Nanobody substitutions at the surface of an archaeal DUF1801 protein

The target was a DUF1801 domain-containing protein from a Euryarchaeota archaeon, or possibly one domain of it.

Target sequence: MKNDKFVFLWSQIVELVKLECEGLNIIREQPGDLRIETLEGRPFVTIRIQRRHVGVYLLPLYYHQHLITKYIDELRKGKTTLYFTQNTNVDEVEIRNLIQNCRTMIGRY

Starting nanobody: QVQLVESGGGLVQAGGSLRLSCAASGSISKYFRVGWYRQAPGKQRELVAAILSIGIIAYADSVKGRFTLSRDNAKNTVYLQMNSLKPEDTAVYYCNVRRRDDYWGQGTQVTVSS

Co-folded model of the target and the binder:
């Protein structure tokens, strides 16, 4: 993996996401790149190390923006992408709740 | 709910080696993070080495090339091989496993004399 400065942050976020994604399809799992789909094959969440951040891409948010809290909105770039940097305060409860709520939208996006 | 018991600490001369072991009361393969932290007097606990999600191993910059983390899933044991020890490595070393919550051992003292 070429950008090691984000590996711990990426792994922290992956841990939180995987806690809430039991039973979904992990379709890619490599250092710096986790991709999960629904059982029907629709994208659910992708977590990637990028050049200057860790990106979390949540397709349910495109259709269900009412799930977004103030904390999540401050991380958001566009409708579906959260940006985490080395300076980001990682609120584990907020992240797990967002993923859990997005999971309740499976079949409705 | 898992118990962690560290061993292998002690007093050693600078340049020497120690091998720390952490025996777990149950399977360690189910945890997302497994490794070692340390705390020197008057300092915050810091990561030394950990096996992260999907098997990536992270080391603190201060120990890279000198310390090697390994595990034996059949024995539910985590090892930290510490070579070329320096006085700055003096600390209490804690075994840690994490999935939702962190679990810690009692710690083992490592003292490196000059």
């Amino acid at each position: 993996m070429k950008n090691d400065k984000f590996v711990f942050l990426w792994s922290q976020i992956v841990e939180l996401v995987k806690l809430e994604c039991e039973g979904l399809n992990i379709i890619r799992e490599q250092p710096g790149d986790l991709r999960i789909e629904t059982l029907e094959g629709r994208p659910f969440v992708t977590i990637r190390i990028q050049r200057r951040h860790v990106g979390v891409y949540l397709l349910p948010l495109y259709y269900h923006q009412h799930l977004i809290t103030k904390y999540i909105d401050e991380l958001r770039k566009g409708k579906t992408t959260l940006y985490f940097t080395q300076n980001t305060n990682v609120d584990e409860v907020e992240i797990r709740n967002l993923i859990q709520n997005c999971r309740t939208m499976i079949g409705r996006y | 709910q898992v118990q962690l018991v560290e061993s292998g600490g002690g007093l050693v001369q600078a340049g020497g080696s120690l091998r720390l072991s952490c025996a777990a009361s149950g399977s360690i393969s189910k945890y997302f993070r497994v490794g070692w932290y340390r705390q020197a007097p008057g300092k915050q606990r810091e990561l030394v080495a950990a096996i992260l999600s999907i098997g990536i191993i992270a080391y603190a910059d201060s120990v890279k090339g000198r310390f090697t983390l390994s595990r034996d899933n059949a024995k539910n044991t985590v090892y930290l091989q510490m070579n070329s020890l320096k006085p700055e490595d003096t600390a209490v070393y804690y075994c840690n496993v994490r999935r939702r919550d962190d679990y810690w051992g009692q710690g083992t003292q490592v003292t490196v004399s000059s």

The site was mainly helical. It included a hydrophobic patch (V7, F8, W10) near E29, Q30 and P31, and a charged region (E15, K18, E20, E92, R96) around L19. Initially, the binder's CDR2 covered the patch, while CDR1 and CDR3 faced the charges. Residues are numbered sequentially along each chain, without an antibody scheme, and all substitutions were in the binder. The structures, and the effect of each change on binding, were computed rather than measured.

1. S53->T + R98->S + R100->H gave a far poorer predicted binder than the start, which remained the running best. No reliable pose emerged. The arginines had formed salt bridges with target E15, E20 and E92, so lost charge pairing was a plausible cause.

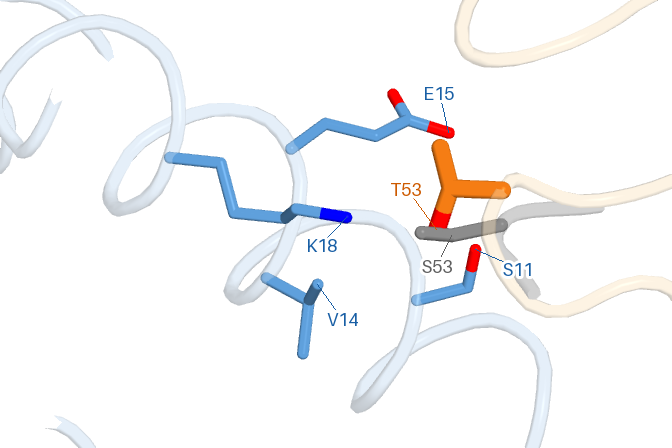
S53->T overlaid on the earlier pose near target S11, V14, E15 and K18, with the old side chain gray, the new one orange and target residues blue. The close-ups each come from a single predicted structure, whose polar contacts are dashed; a bond that most other predictions lack is treated as absent in the text.

2. With R33->F + I54->R, the modelled interface deteriorated sharply, and the mutant could not be placed confidently. Phenylalanine could not replace the salt bridge from R33 to target E15, while arginine brought charge where I54 had rested against target W10 and P31.

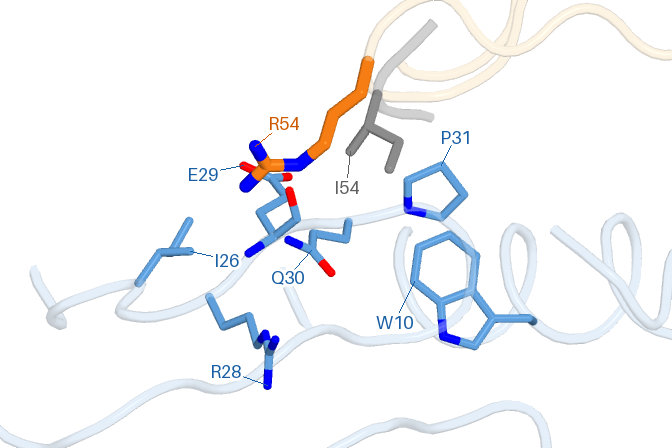
I54->R overlaid on the earlier pose near target W10, E29, Q30 and P31.

3. S53->N + I56->L improved the modelled interface and became the running best. S53 had made a backbone hydrogen bond to target S11, whereas N53 both hydrogen-bonded to it and packed against it. L56 kept target V7 and P31 and reached W10, which binder I54 released. Binder L52 also gained target V7, suggesting a closer fit over the patch.

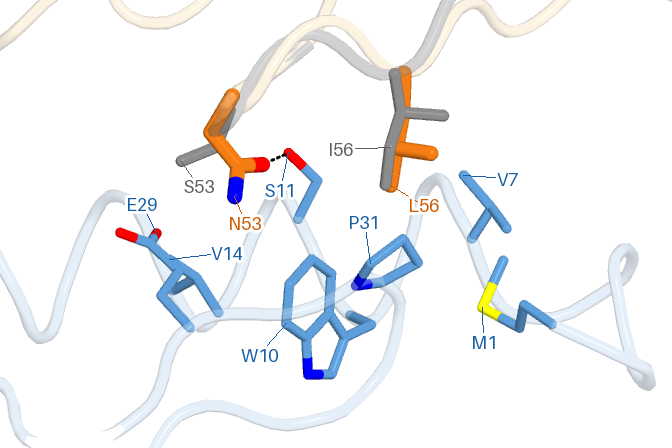
S53->N + I56->L with target V7, W10, S11 and P31.

4. R33->S + R100->L was a much poorer predicted binder, with no dependable pose. Serine was probably too short to cover target F8 and could not form the salt bridge to E15. Leucine also removed a positive charge beside target L19, and the two effects were not separable.

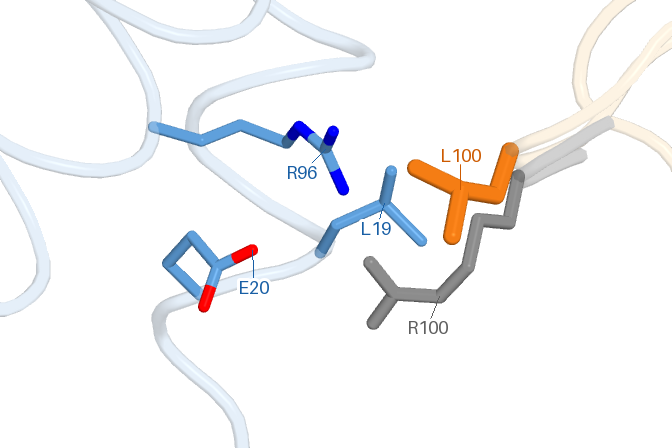
R100->L overlaid on the earlier pose near target L19, E20 and R96.

5. F32->E + R99->S caused a large deterioration in the modelled interface and left the pose uncertain. F32 had lain against target E15 and L19, whereas R99 only grazed L19. Replacing a ring with a carboxylate beside E15 seemed the likelier problem.

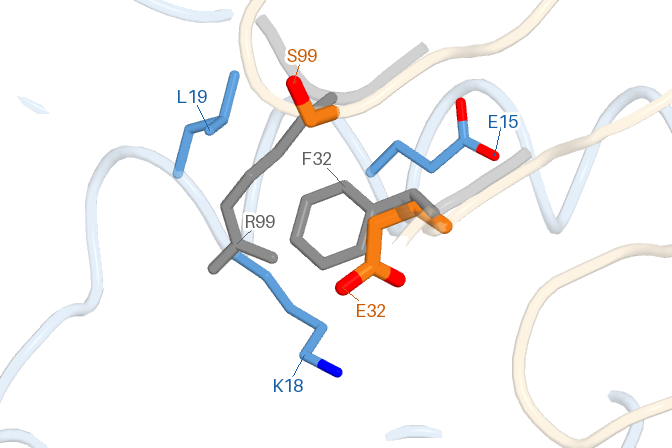
F32->E + R99->S with target E15, K18 and L19.

6. I54->L + D102->S yielded a better predicted binder and was carried forward. L54 met the same target residues as isoleucine (E29, Q30 and P31), and position 102 had no lasting contact before or after. Binder F32 gained target K18, but R98 lost its salt bridge to target E15. These contacts did not clearly explain the gain.

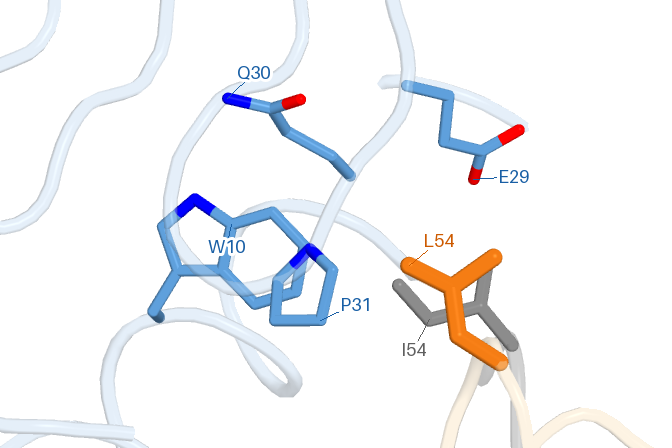
I54->L with target W10, E29, Q30 and P31.

7. After L52->Q + R100->W, predicted binding was far poorer, and no convincing pose was found. Glutamine put a polar amide where leucine had covered target V7, F8 and S11, and tryptophan could not sustain the salt bridge to target E20. Either might have been costly.

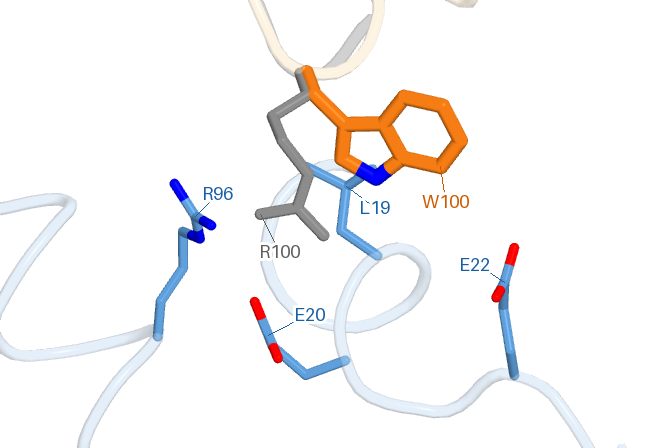
R100->W overlaid on the earlier pose near target L19, E20, E22 and R96.

8. R98->N + R99->Y made a poorer predicted binder. Neither new side chain held a steady contact, so the salt bridge from position 98 to target E92 disappeared. Binder F32 also lost target K18 and L19, suggesting that the disturbance extended to CDR1.

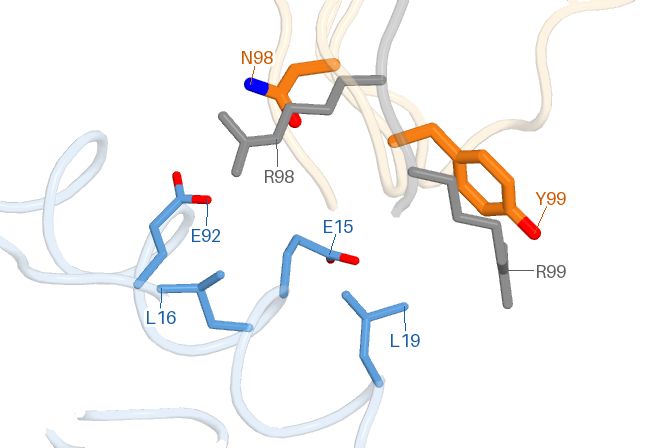
R98->N + R99->Y with target E15, L16, L19 and E92.

9. The modelled interface improved with F32->Y + R98->K + R100->Q, the new running best. K98 preserved the salt bridge to target E92, and Y32 kept target E15 while exchanging K18 and L19 for Q12. Binder L54 gained target W10. However, positions 33 and 100 lost their salt bridges to target E15 and E20, so the contacts offered no simple explanation.

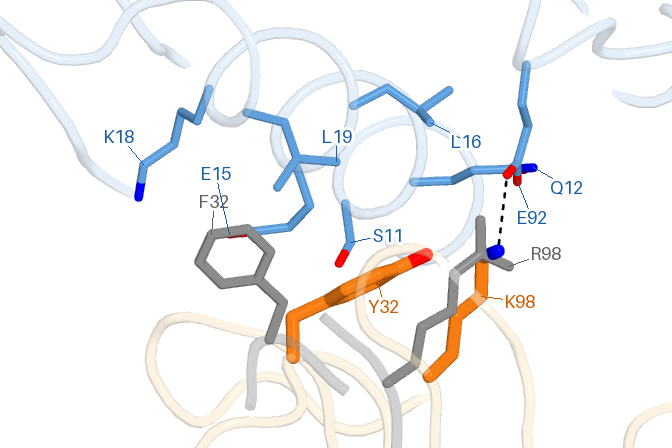
F32->Y + R98->K with target Q12, E15, K18, L19 and E92.

10. N53->V + Q100->R was a better predicted binder and replaced the running best. Asparagine had hydrogen-bonded to target S11 and E15. Valine instead nestled against W10, S11 and V14, with a backbone hydrogen bond to S11. R100 restored the salt bridge to target E20, despite lying near the like-charged target R96, and binder Y32 gained target K18 and L19. Both nonpolar packing and charge pairing may have helped.

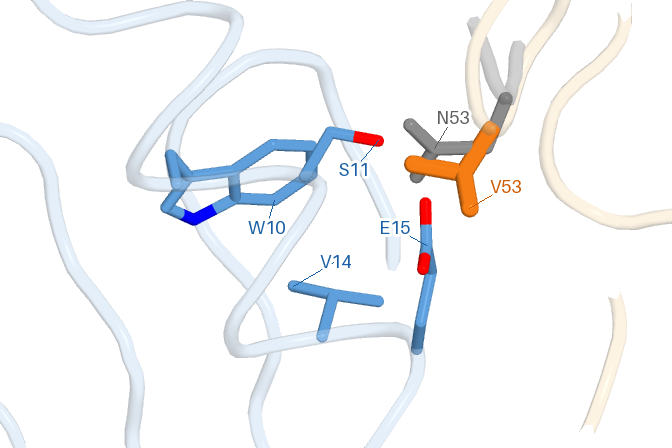
N53->V with target W10, S11, V14 and E15.

11. Y32->R + L56->W produced a far poorer predicted binder whose placement was unreliable. Arginine replaced a ring that had rested on target E15, K18 and L19, and tryptophan may have been too bulky for leucine's place among target V7, W10 and P31.

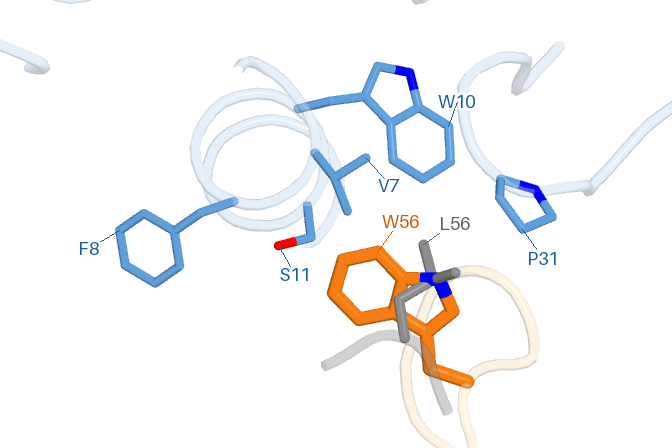
L56->W with target V7, F8, W10, S11 and P31.

12. With Y32->R + R99->K, the modelled interface deteriorated greatly. R32 still touched target E15 but lost the packing against K18 and L19, and brought positive charge close to K18. Position 99 merely brushed L19 in either form, making position 32 the more probable cause.

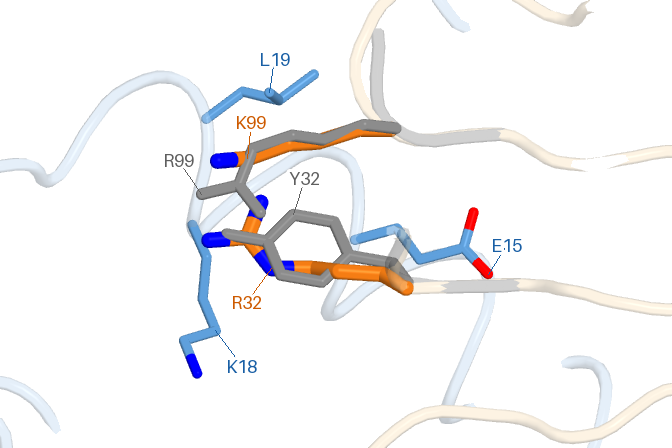
Y32->R + R99->K with target E15, K18 and L19.

13. Y32->K + R99->L was also a much poorer predicted binder. Of tyrosine's target partners, lysine retained only E15, and L99 stayed as peripheral as arginine had been. A flexible cation apparently could not stand in for the broad aromatic face.

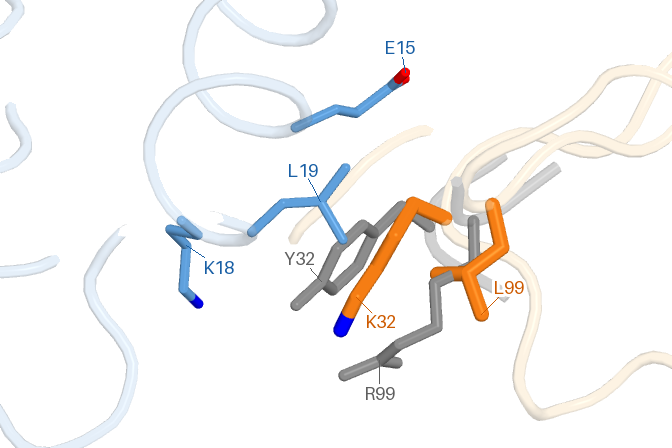
Y32->K + R99->L with target E15, K18 and L19.

14. R33->F + L52->V + L54->K severely degraded the modelled interface, and the nanobody adopted a different pose. F33 lay against target V7 and F8 without the E15 salt bridge. V52 left V7 and F8 for W10 and a backbone hydrogen bond to S11, while K54 kept none of leucine's contacts. The new contacts evidently did not compensate.

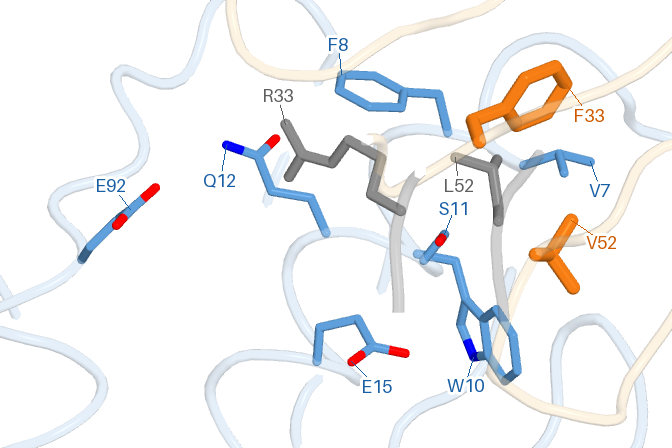
R33->F + L52->V with target V7, F8, W10, S11 and E15.

15. Predicted binding was far poorer for V53->H + K98->R. Position 98 kept its salt bridge to target E92. H53 gained hydrogen bonds to target K18 and E29 but lost valine's contact with W10. Because earlier running bests had carried R98, histidine was the stronger suspect, perhaps because burying its polar ring cost more than the new bonds returned.

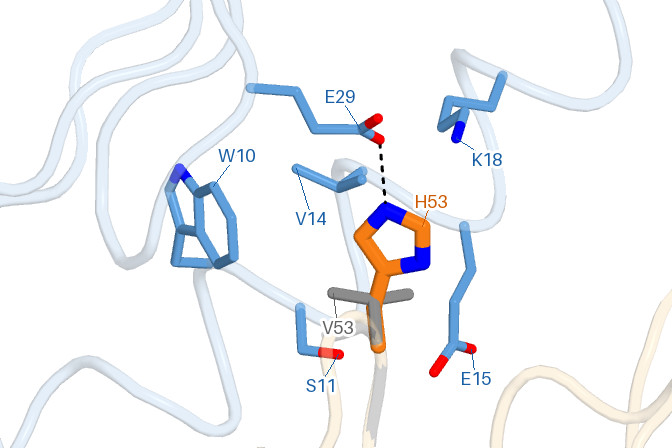
V53->H with target W10, S11, V14, K18 and E29.

16. Y32->I + L52->N led to a steep deterioration of the modelled interface, without a trustworthy pose. The mutant lacked both the ring that had spanned target E15, K18 and L19 and the leucine over V7 and F8, probably weakening both parts of the site.

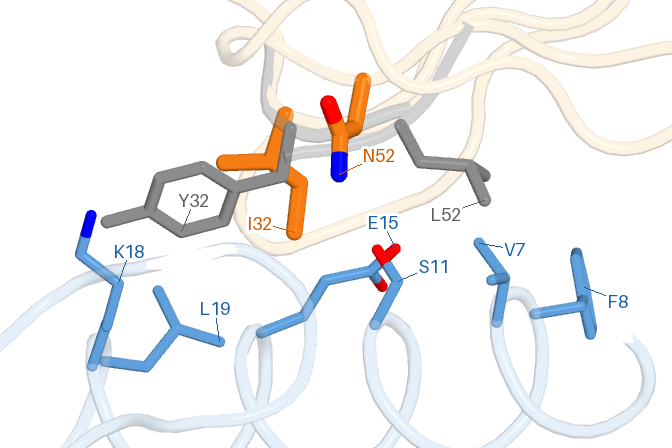
Y32->I + L52->N overlaid on the earlier pose near target V7, F8, S11, E15, K18 and L19.

17. L52->V + L54->K gave a much poorer predicted binder. The shorter V52 touched target S11 but no longer V7 or F8, and K54 kept target E29 while losing W10, Q30 and P31. Binder V53 also lost its backbone hydrogen bond to S11. This pair, shared with mutant 14, was therefore damaging even with R33 intact.

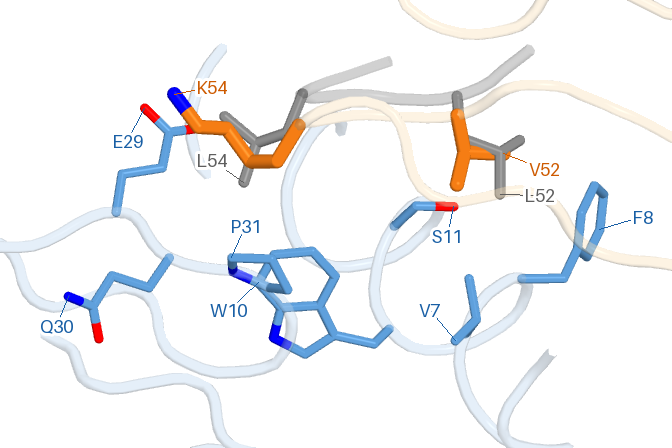
L52->V + L54->K with target V7, F8, W10, S11, E29, Q30 and P31.

The overall best was mutant 10, a far better predicted binder than the start, with a confidently modelled interface. Its net substitutions were F32->Y + S53->V + I54->L + I56->L + R98->K + D102->S.

Final sequence: QVQLVESGGGLVQAGGSLRLSCAASGSISKYYRVGWYRQAPGKQRELVAAILVLGLIAYADSVKGRFTLSRDNAKNTVYLQMNSLKPEDTAVYYCNVKRRDSYWGQGTQVTVSS

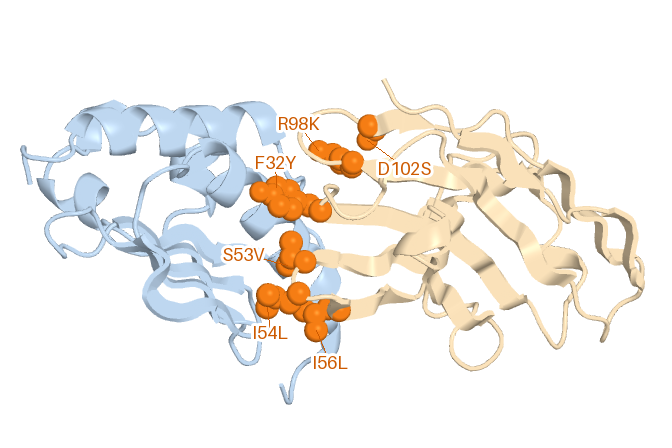
The final complex, with the target pale blue, the binder pale orange and side chains that differ from the start as orange spheres.

Because substitutions always came in groups, preferences at single positions remained inferences. The predictions favored an aliphatic CDR2, with L52 over target V7 and F8, V53 against W10 and V14, and L54 and L56 around W10 and P31. A backbone hydrogen bond to target S11 accompanied this packing, and binder L47 and A58 added cover for F8. In the charged region, they favored an aromatic residue at binder position 32 across target E15, K18 and L19, with positive side chains at 33, 98 and 100 facing target E15, E92 and E20, respectively. Glutamine at 100 was tolerated in one combination, and positions 99 and 102 made little or no contact. The predictions disfavored combinations that put charge at 32 or 54, a shorter or polar residue at 52, or a bulky ring at 53 or 56, as well as those that removed the positive charge at 33 or 98.